# Fitting a Helical Minibinder to a DUF3990 Protein

A surface rich in alanine is an awkward thing to recognize. Methyl groups offer little to grip and cannot form hydrogen bonds, so a partner has to make use of shape, exposed backbone and the larger side chains nearby. The site considered here, on a bacterial DUF3990 domain-containing protein, poses this problem with an alanine-rich helix, an adjoining loop, two phenylalanines and a few polar residues.

Target sequence: MSESEDGFVLYHGSYCEVREPDLARCAKRKDFGQGFYLTTSKEQAESFLRTSIVKAIATGKIEEGQNFGYVSTFEFQPVGKLEMHVFKNADVDWLHCIAAHRKKKLFVDVEREMAKYDIIAGKIADDATNATLTAYLAGAFGTAGDQEADDFCIKRLLPNKLKDQYCFKTEAAIECLKFVRGEKIWLK

Starting binder, a 68-residue minibinder: SEEREMMIRPTKDLMAIVKRHLKKLEVALDEARREGDKEREREVEETMKELKNLLKWLQSQLSELENQ

All structures are models, and all binding effects are predicted from their interfaces, not measured.

The binder's first helix presents Pro10, Leu14, Ile17 and His21, and its second presents Thr47, Leu51, Leu54 and Trp57. Every residue numbered above 100 belongs to the target. Each trial mutates the incumbent, the best design so far, and is compared with it.

## 1. Leu14 to Arg, Ile17 to Tyr, His21 to Arg and Leu54 to Val

With these four mutations, predicted binding drops steeply. In the incumbent, Leu14 lies against the target's Ala131 and Phe141, Ile17 against Ala140, Phe141 and Phe152, His21 along the loop, and Leu54 on the target helix. The variant cannot be placed reliably. Adding charge and bulk to a nonpolar patch is a plausible cause, though no single mutation can be blamed. The starting design stays.

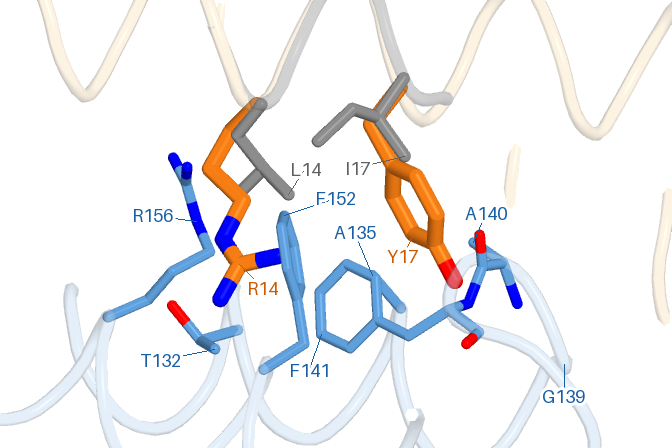
Leu14 to Arg and Ile17 to Tyr, overlaid on the incumbent's pose near Phe141 and Phe152, with old side chains gray, new ones orange and target residues blue. Only one of the repeated predictions is pictured each time, with dashes for its possible hydrogen bonds; the discussion ignores those that don't recur across predictions.

## 2. Leu14 to Tyr, Leu51 to Val, Leu54 to Ala and Trp57 to Phe

Versus the incumbent, this variant is predicted to bind far worse. Leu51, Leu54 and Trp57 normally cover the target helix from Ala138 back to Asp127. All three shrink while position 14 grows, and no dependable binding mode emerges. The two surfaces may simply cease to match, and the set is dropped.

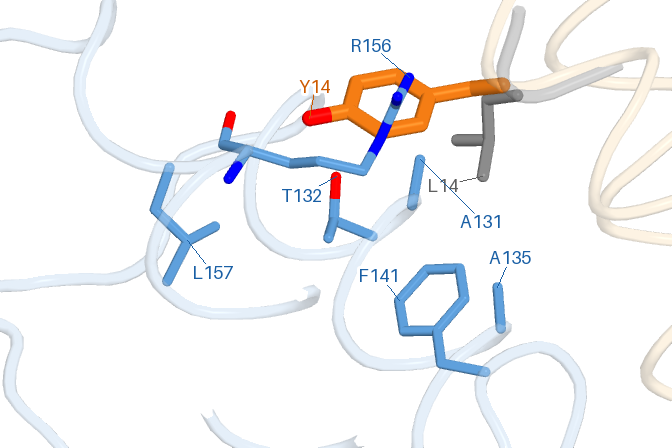
Leu14 to Tyr, overlaid on the incumbent's pose near the target's Ala131 and Phe141.

## 3. His21 to Phe and Leu54 to Lys

This form of the binder is expected to grip the target far less tightly. His21 hydrogen-bonds to the backbone of the target's Ala138, which a phenyl ring cannot do. Lysine brings a charge to where Leu54 rests on Ala131, Thr134 and Ala135. Either change could explain why the modelled placement becomes uncertain, and neither is kept.

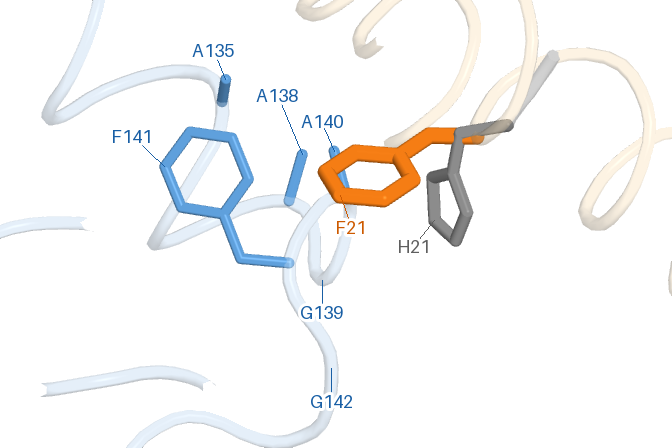
His21 to Phe, overlaid on the incumbent's pose beside the target's Ala138, Gly139 and Ala140.

## 4. Leu58 to His

The Leu58 to His mutation compromises predicted affinity. On the second helix, Leu58 only grazes the target's Ala131, whereas histidine presses against it. Closer contact is evidently not enough. In this setting the polar ring may be partly buried without a hydrogen bond to compensate, and leucine stays.

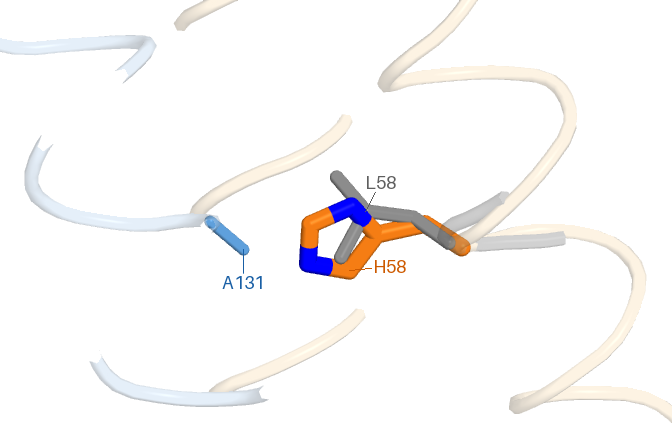
Leu58 to His beside the target's Ala131.

## 5. Val18 to Thr and His21 to Arg

With this pair in place, predicted binding rises. Val18 just brushes the target's Ala135, and threonine makes no lasting contact. Arginine does what histidine did, hydrogen-bonding to the Ala138 backbone and lying along Gly139 and Ala140. A flexible hydrogen-bond donor is a reasonable partner for a loop, but contacts so similar do not explain the gain. Both mutations enter the incumbent.

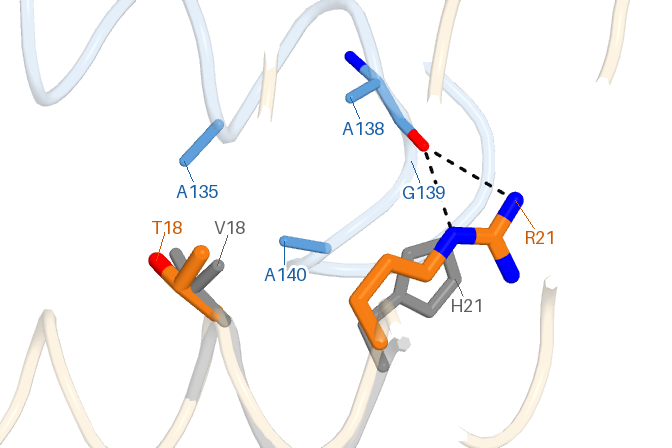
His21 to Arg and Val18 to Thr near the target's Ala135, Ala138, Gly139 and Ala140.

## 6. Leu14 to Lys

What happens to predicted binding with Leu14 to Lys is that it plunges. The model no longer settles on a placement. Because this mutation stands alone, it shows that position 14 is sensitive in its own right. The target's Ala131 and Phe141 suit a branched hydrocarbon and probably cannot repay the cost of stripping water from an ammonium group. Leu14 is retained.

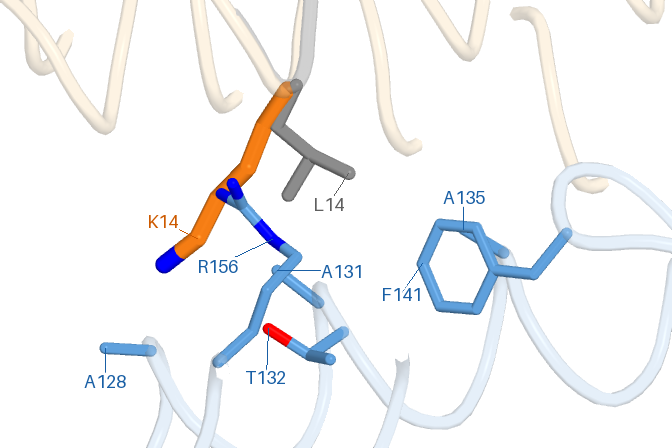
Leu14 to Lys, overlaid on the incumbent's pose near the target's Ala131, Thr132 and Phe141.

## 7. Pro10 to Gln

Versus the incumbent, the Gln10 variant is predicted to bind better. Pro10 hydrogen-bonds through its backbone to the target's Arg156. Glutamine instead bonds to Thr132 and the backbone of Ala128, its amide apparently well suited to the polar groups among the alanines.

The binder also shifts. Glu50 forms a salt bridge with the target's Lys103, and Leu51 reaches Gly139 and Ala140. Meanwhile Ile17 leaves Ala140, and Arg21 gives up Gly139 and its bond to Ala138. The gain may owe something to this new seating as well as to the amide. Gln10 is carried forward.

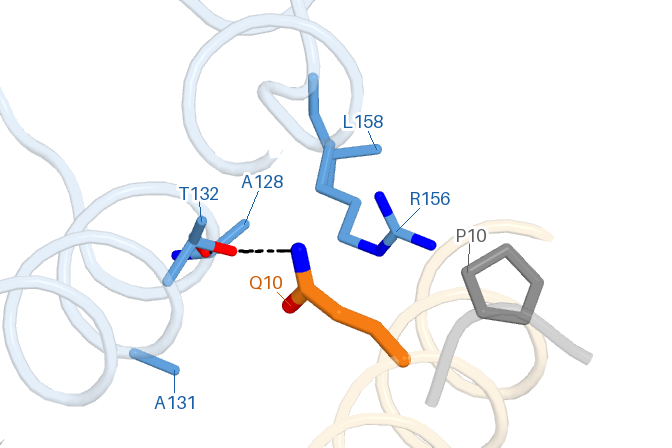
Pro10 to Gln near the target's Ala128, Thr132 and Arg156.

## 8. Leu14 to Gly

The Gly14 form is expected to hold the target far less tightly, and its position on the target is uncertain. Glycine removes the side chain that covered Ala131 and Phe141, and it also tends to loosen helices. Together with the lysine result, this suggests that position 14 needs nonpolar volume, not merely an absence of charge. The incumbent stands.

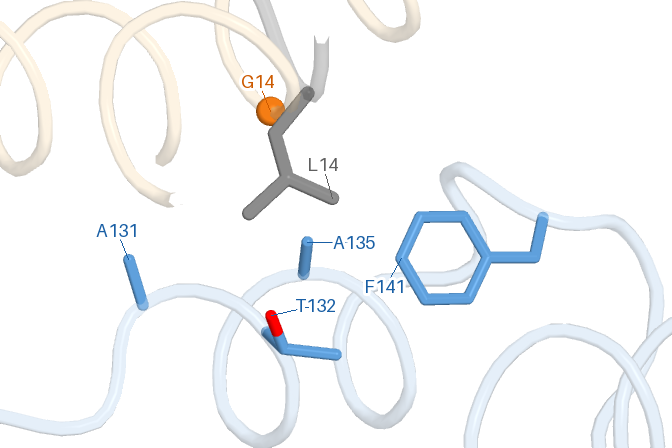
Leu14 to Gly near the target's Ala131 and Phe141.

## 9. Asp13 to Glu, Leu14 to Glu, Ile17 to Ala and Arg21 to Lys

These mutations severely compromise predicted affinity, leaving no trustworthy model of the complex. In the incumbent, Asp13 pairs with the target's Arg156 and Arg21 rests on Ala140, and both replacements conserve charge. The likelier culprits are a carboxylate at 14 and the trimming of Ile17, which covered Phe141 and Phe152, although the effects cannot be separated. All four are discarded.

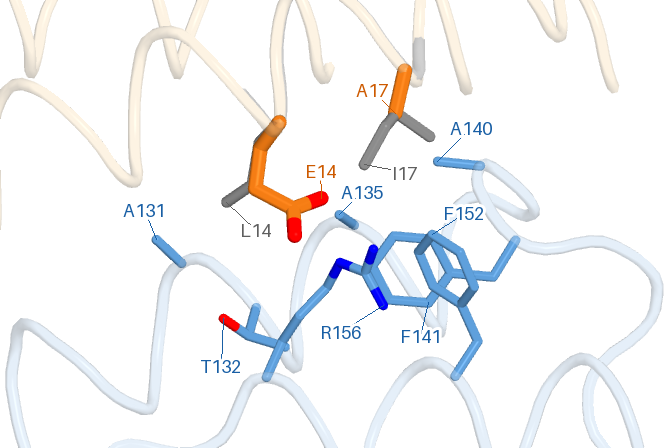
Leu14 to Glu and Ile17 to Ala, overlaid on the incumbent's pose near the target's Phe141 and Phe152.

## 10. Glu64 to Arg

With Arg64 in place, predicted binding stays about level. Near the end of the second helix, neither glutamate nor arginine makes sustained contact with the target. The charge reversal presumably has no partner to attract or repel, and Glu64 remains.

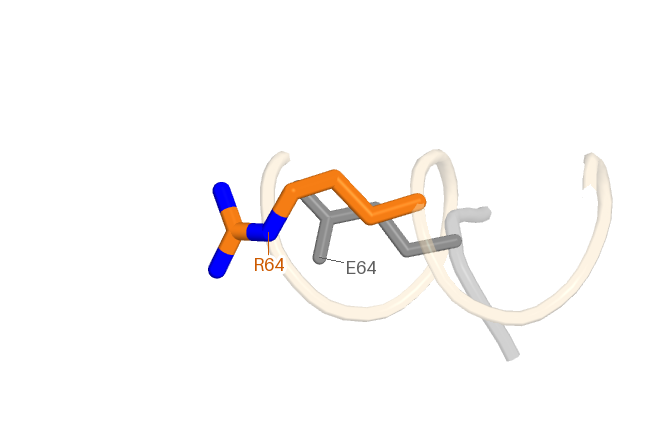
Glu64 to Arg, with no target residue near enough to be drawn.

## 11. Glu50 to Tyr

When Glu50 becomes Tyr, predicted binding goes sharply down. The salt bridge to the target's Lys103 disappears, the tyrosine only skims Ala138, and neighboring Leu51 loses its contact with Gly139. The missing charge need not be the main cause, since a bulky ring here may disturb how the second helix meets the loop. Tyrosine is not adopted.

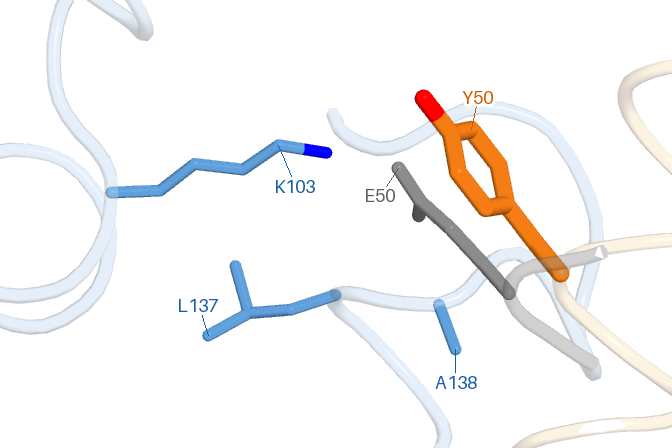
Glu50 to Tyr near the target's Lys103, Leu137 and Ala138.

## 12. Ile17 to Leu

Versus the incumbent, the Leu17 variant is predicted to bind about equally well. Leucine covers the target's Phe141 and Phe152 as its isomer did, but the binder moves. Gln10 gains a backbone hydrogen bond to Arg156, and Arg21 regains Gly139 and its bond to Ala138. In exchange, the salt bridges of Asp13 and Glu50 break, and Leu51 leaves Gly139. The trade appears even, and Ile17 stays.

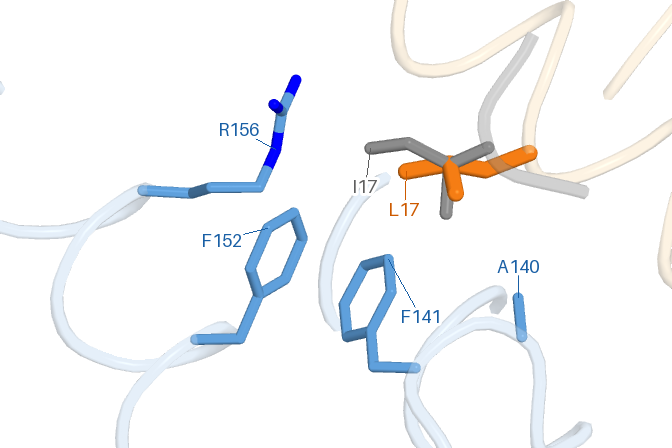
Ile17 to Leu beside the target's Phe141 and Phe152.

## 13. Leu51 to His and Leu54 to Phe

The doubly mutated binder is expected to grip far less tightly. Leu51 lies over the target's Ala138, Gly139 and Ala140, and Leu54 over Thr134, Ala135 and Ala138. With rings at both positions, no convincing arrangement is found. Such small target residues let the helix approach closely, perhaps leaving too little room for rigid side chains. Both leucines remain.

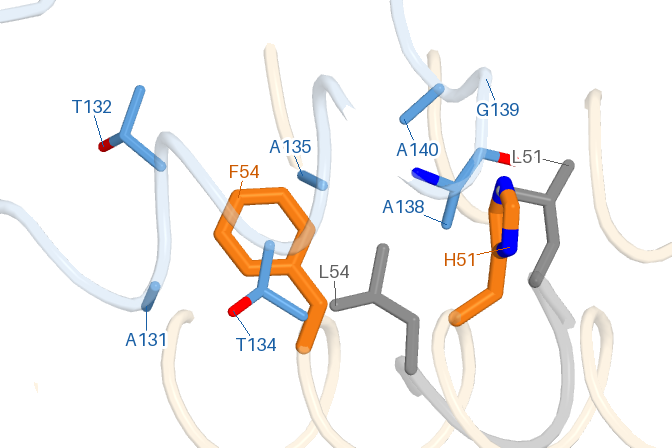
Leu51 to His and Leu54 to Phe, overlaid on the incumbent's pose near the target's Thr134, Ala135, Ala138 and Ala140.

## 14. Glu3 to Gln, Met6 to Phe, Thr47 to Arg and Gln61 to Arg

Together these mutations boost predicted affinity. Gln61 had no stable partner, but Arg61 forms a salt bridge with the target's Asp127 and lays its chain against Ala131. Position 3 stays out of contact, Phe6 newly brushes Ala128, and position 47 trades a faint touch on Ala138 for one on Thr143. Elsewhere, Gln10 settles against Ala128 and Arg21 hydrogen-bonds to the Phe141 backbone.

Arg61 offers the most obvious chemical explanation, but it is not tested alone. All four pass into the incumbent.

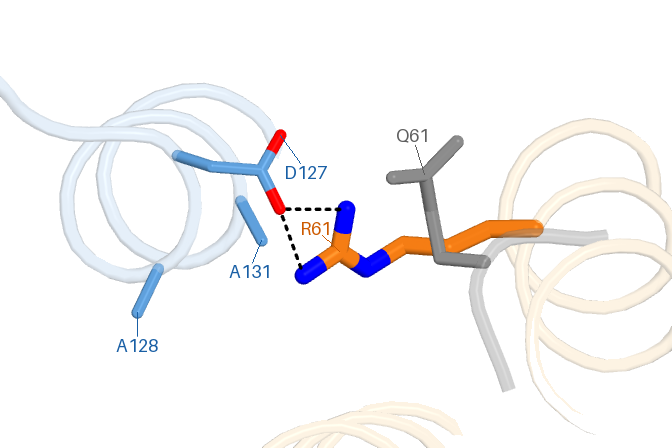
Gln61 to Arg near the target's Asp127, Ala128 and Ala131.

## 15. Glu50 to Ser

With Ser50 in place, predicted binding is essentially unchanged. In the present incumbent, Glu50 makes only glancing contact with the target's Lys103 and Ala138. Serine hydrogen-bonds to the Ala138 backbone instead. The charge thus seems dispensable here, which fits the idea that tyrosine's bulk was the earlier problem. Glu50 is kept.

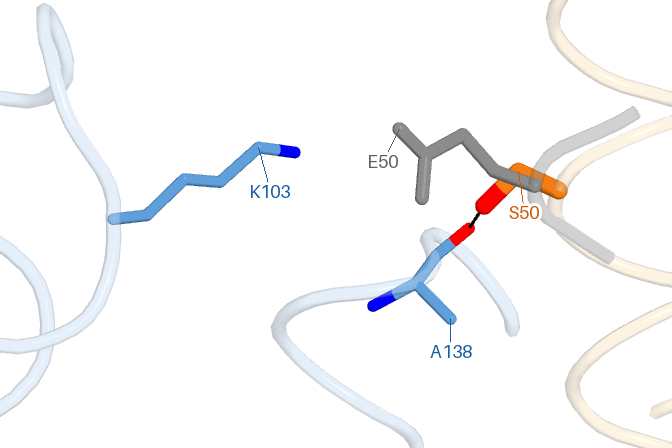
Glu50 to Ser near the target's Lys103 and Ala138.

## 16. Leu54 to Ala and Leu58 to His

What happens to predicted binding with this pair is that it roughly stays put. Alanine gives up most of Leu54's contact with the target helix. His58, replacing a leucine now out of steady contact, takes over Thr134 and Ala135 and hydrogen-bonds to the Ala131 backbone. Phe6 also gains Leu158 and Leu14 gains Thr132, while Arg21 loses its bond to Phe141.

Histidine alone was unfavorable in trial 4. The smaller neighbor may now give it room to find a polar partner, though the intervening mutations could also matter. The incumbent is unchanged.

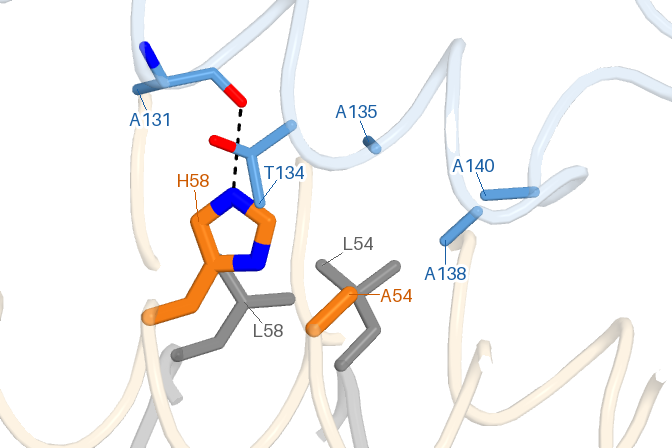
Leu54 to Ala and Leu58 to His near the target's Ala131, Thr134, Ala135 and Ala138.

## 17. Glu64 to Arg

Set against the current incumbent, the Arg64 variant is predicted to bind about as well. Position 64 again has no regular contact before or after mutation. Phe6 picks up the target's Leu158, without evident benefit, and the mutation is not retained.

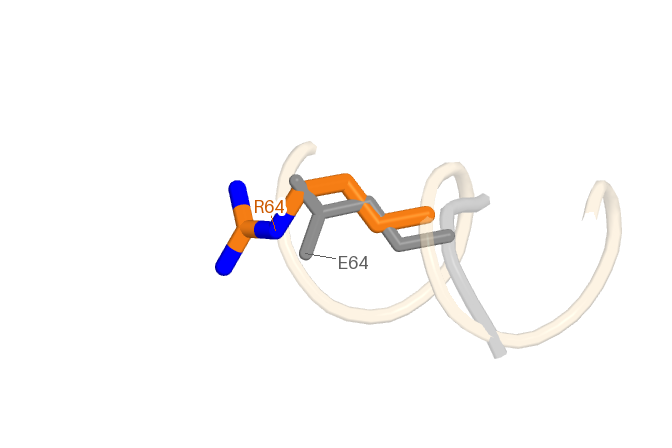
Glu64 to Arg, with no target residue within drawing range.

## The resulting design

The best design is the incumbent from trial 14, which carries Glu3 to Gln, Met6 to Phe, Pro10 to Gln, Val18 to Thr, His21 to Arg, Thr47 to Arg and Gln61 to Arg. It is predicted to bind far better than the starting design, and its interface is modelled with confidence.

Final sequence: SEQREFMIRQTKDLMAITKRRLKKLEVALDEARREGDKEREREVEERMKELKNLLKWLQSRLSELENQ

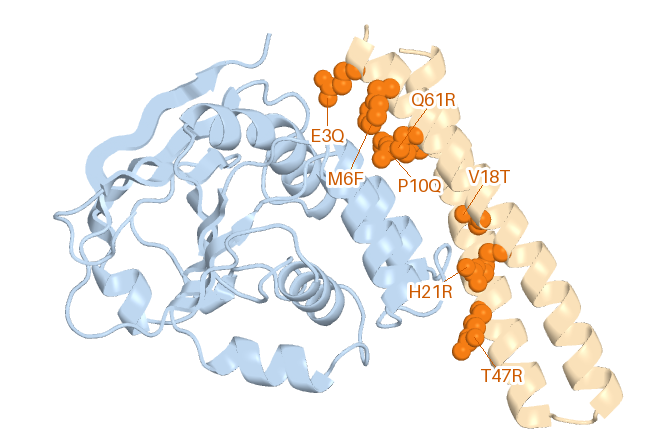
The whole final complex, with the target pale blue, the binder pale orange and side chains that differ from the start shown as orange spheres.

## What this target asks of a binder

The predictions favor an aliphatic center. The best evidence is for Leu14 against the target's Ala131 and Phe141, with isoleucine or leucine at 17 covering Phe141 and Phe152. On the second helix, Leu51, Leu54 and Trp57 cover the small residues from Ala131 to Ala140. Leu54 can shrink when His58 takes over its surface.

Around this center, the models favor long polar side chains with definite partners. Gln10 bonds to Thr132 and the Ala128 backbone, Arg21 to the loop backbone, and Arg61 to Asp127. Only the glutamine's benefit is shown in isolation. Position 50 accepts glutamate or serine, and position 64 either charge.

The predictions argue against charge or glycine at 14, tyrosine at 50, rings at both 51 and 54, and histidine at 58 on its own. An added contact does not guarantee stronger predicted binding, so each must be weighed against the packing it displaces.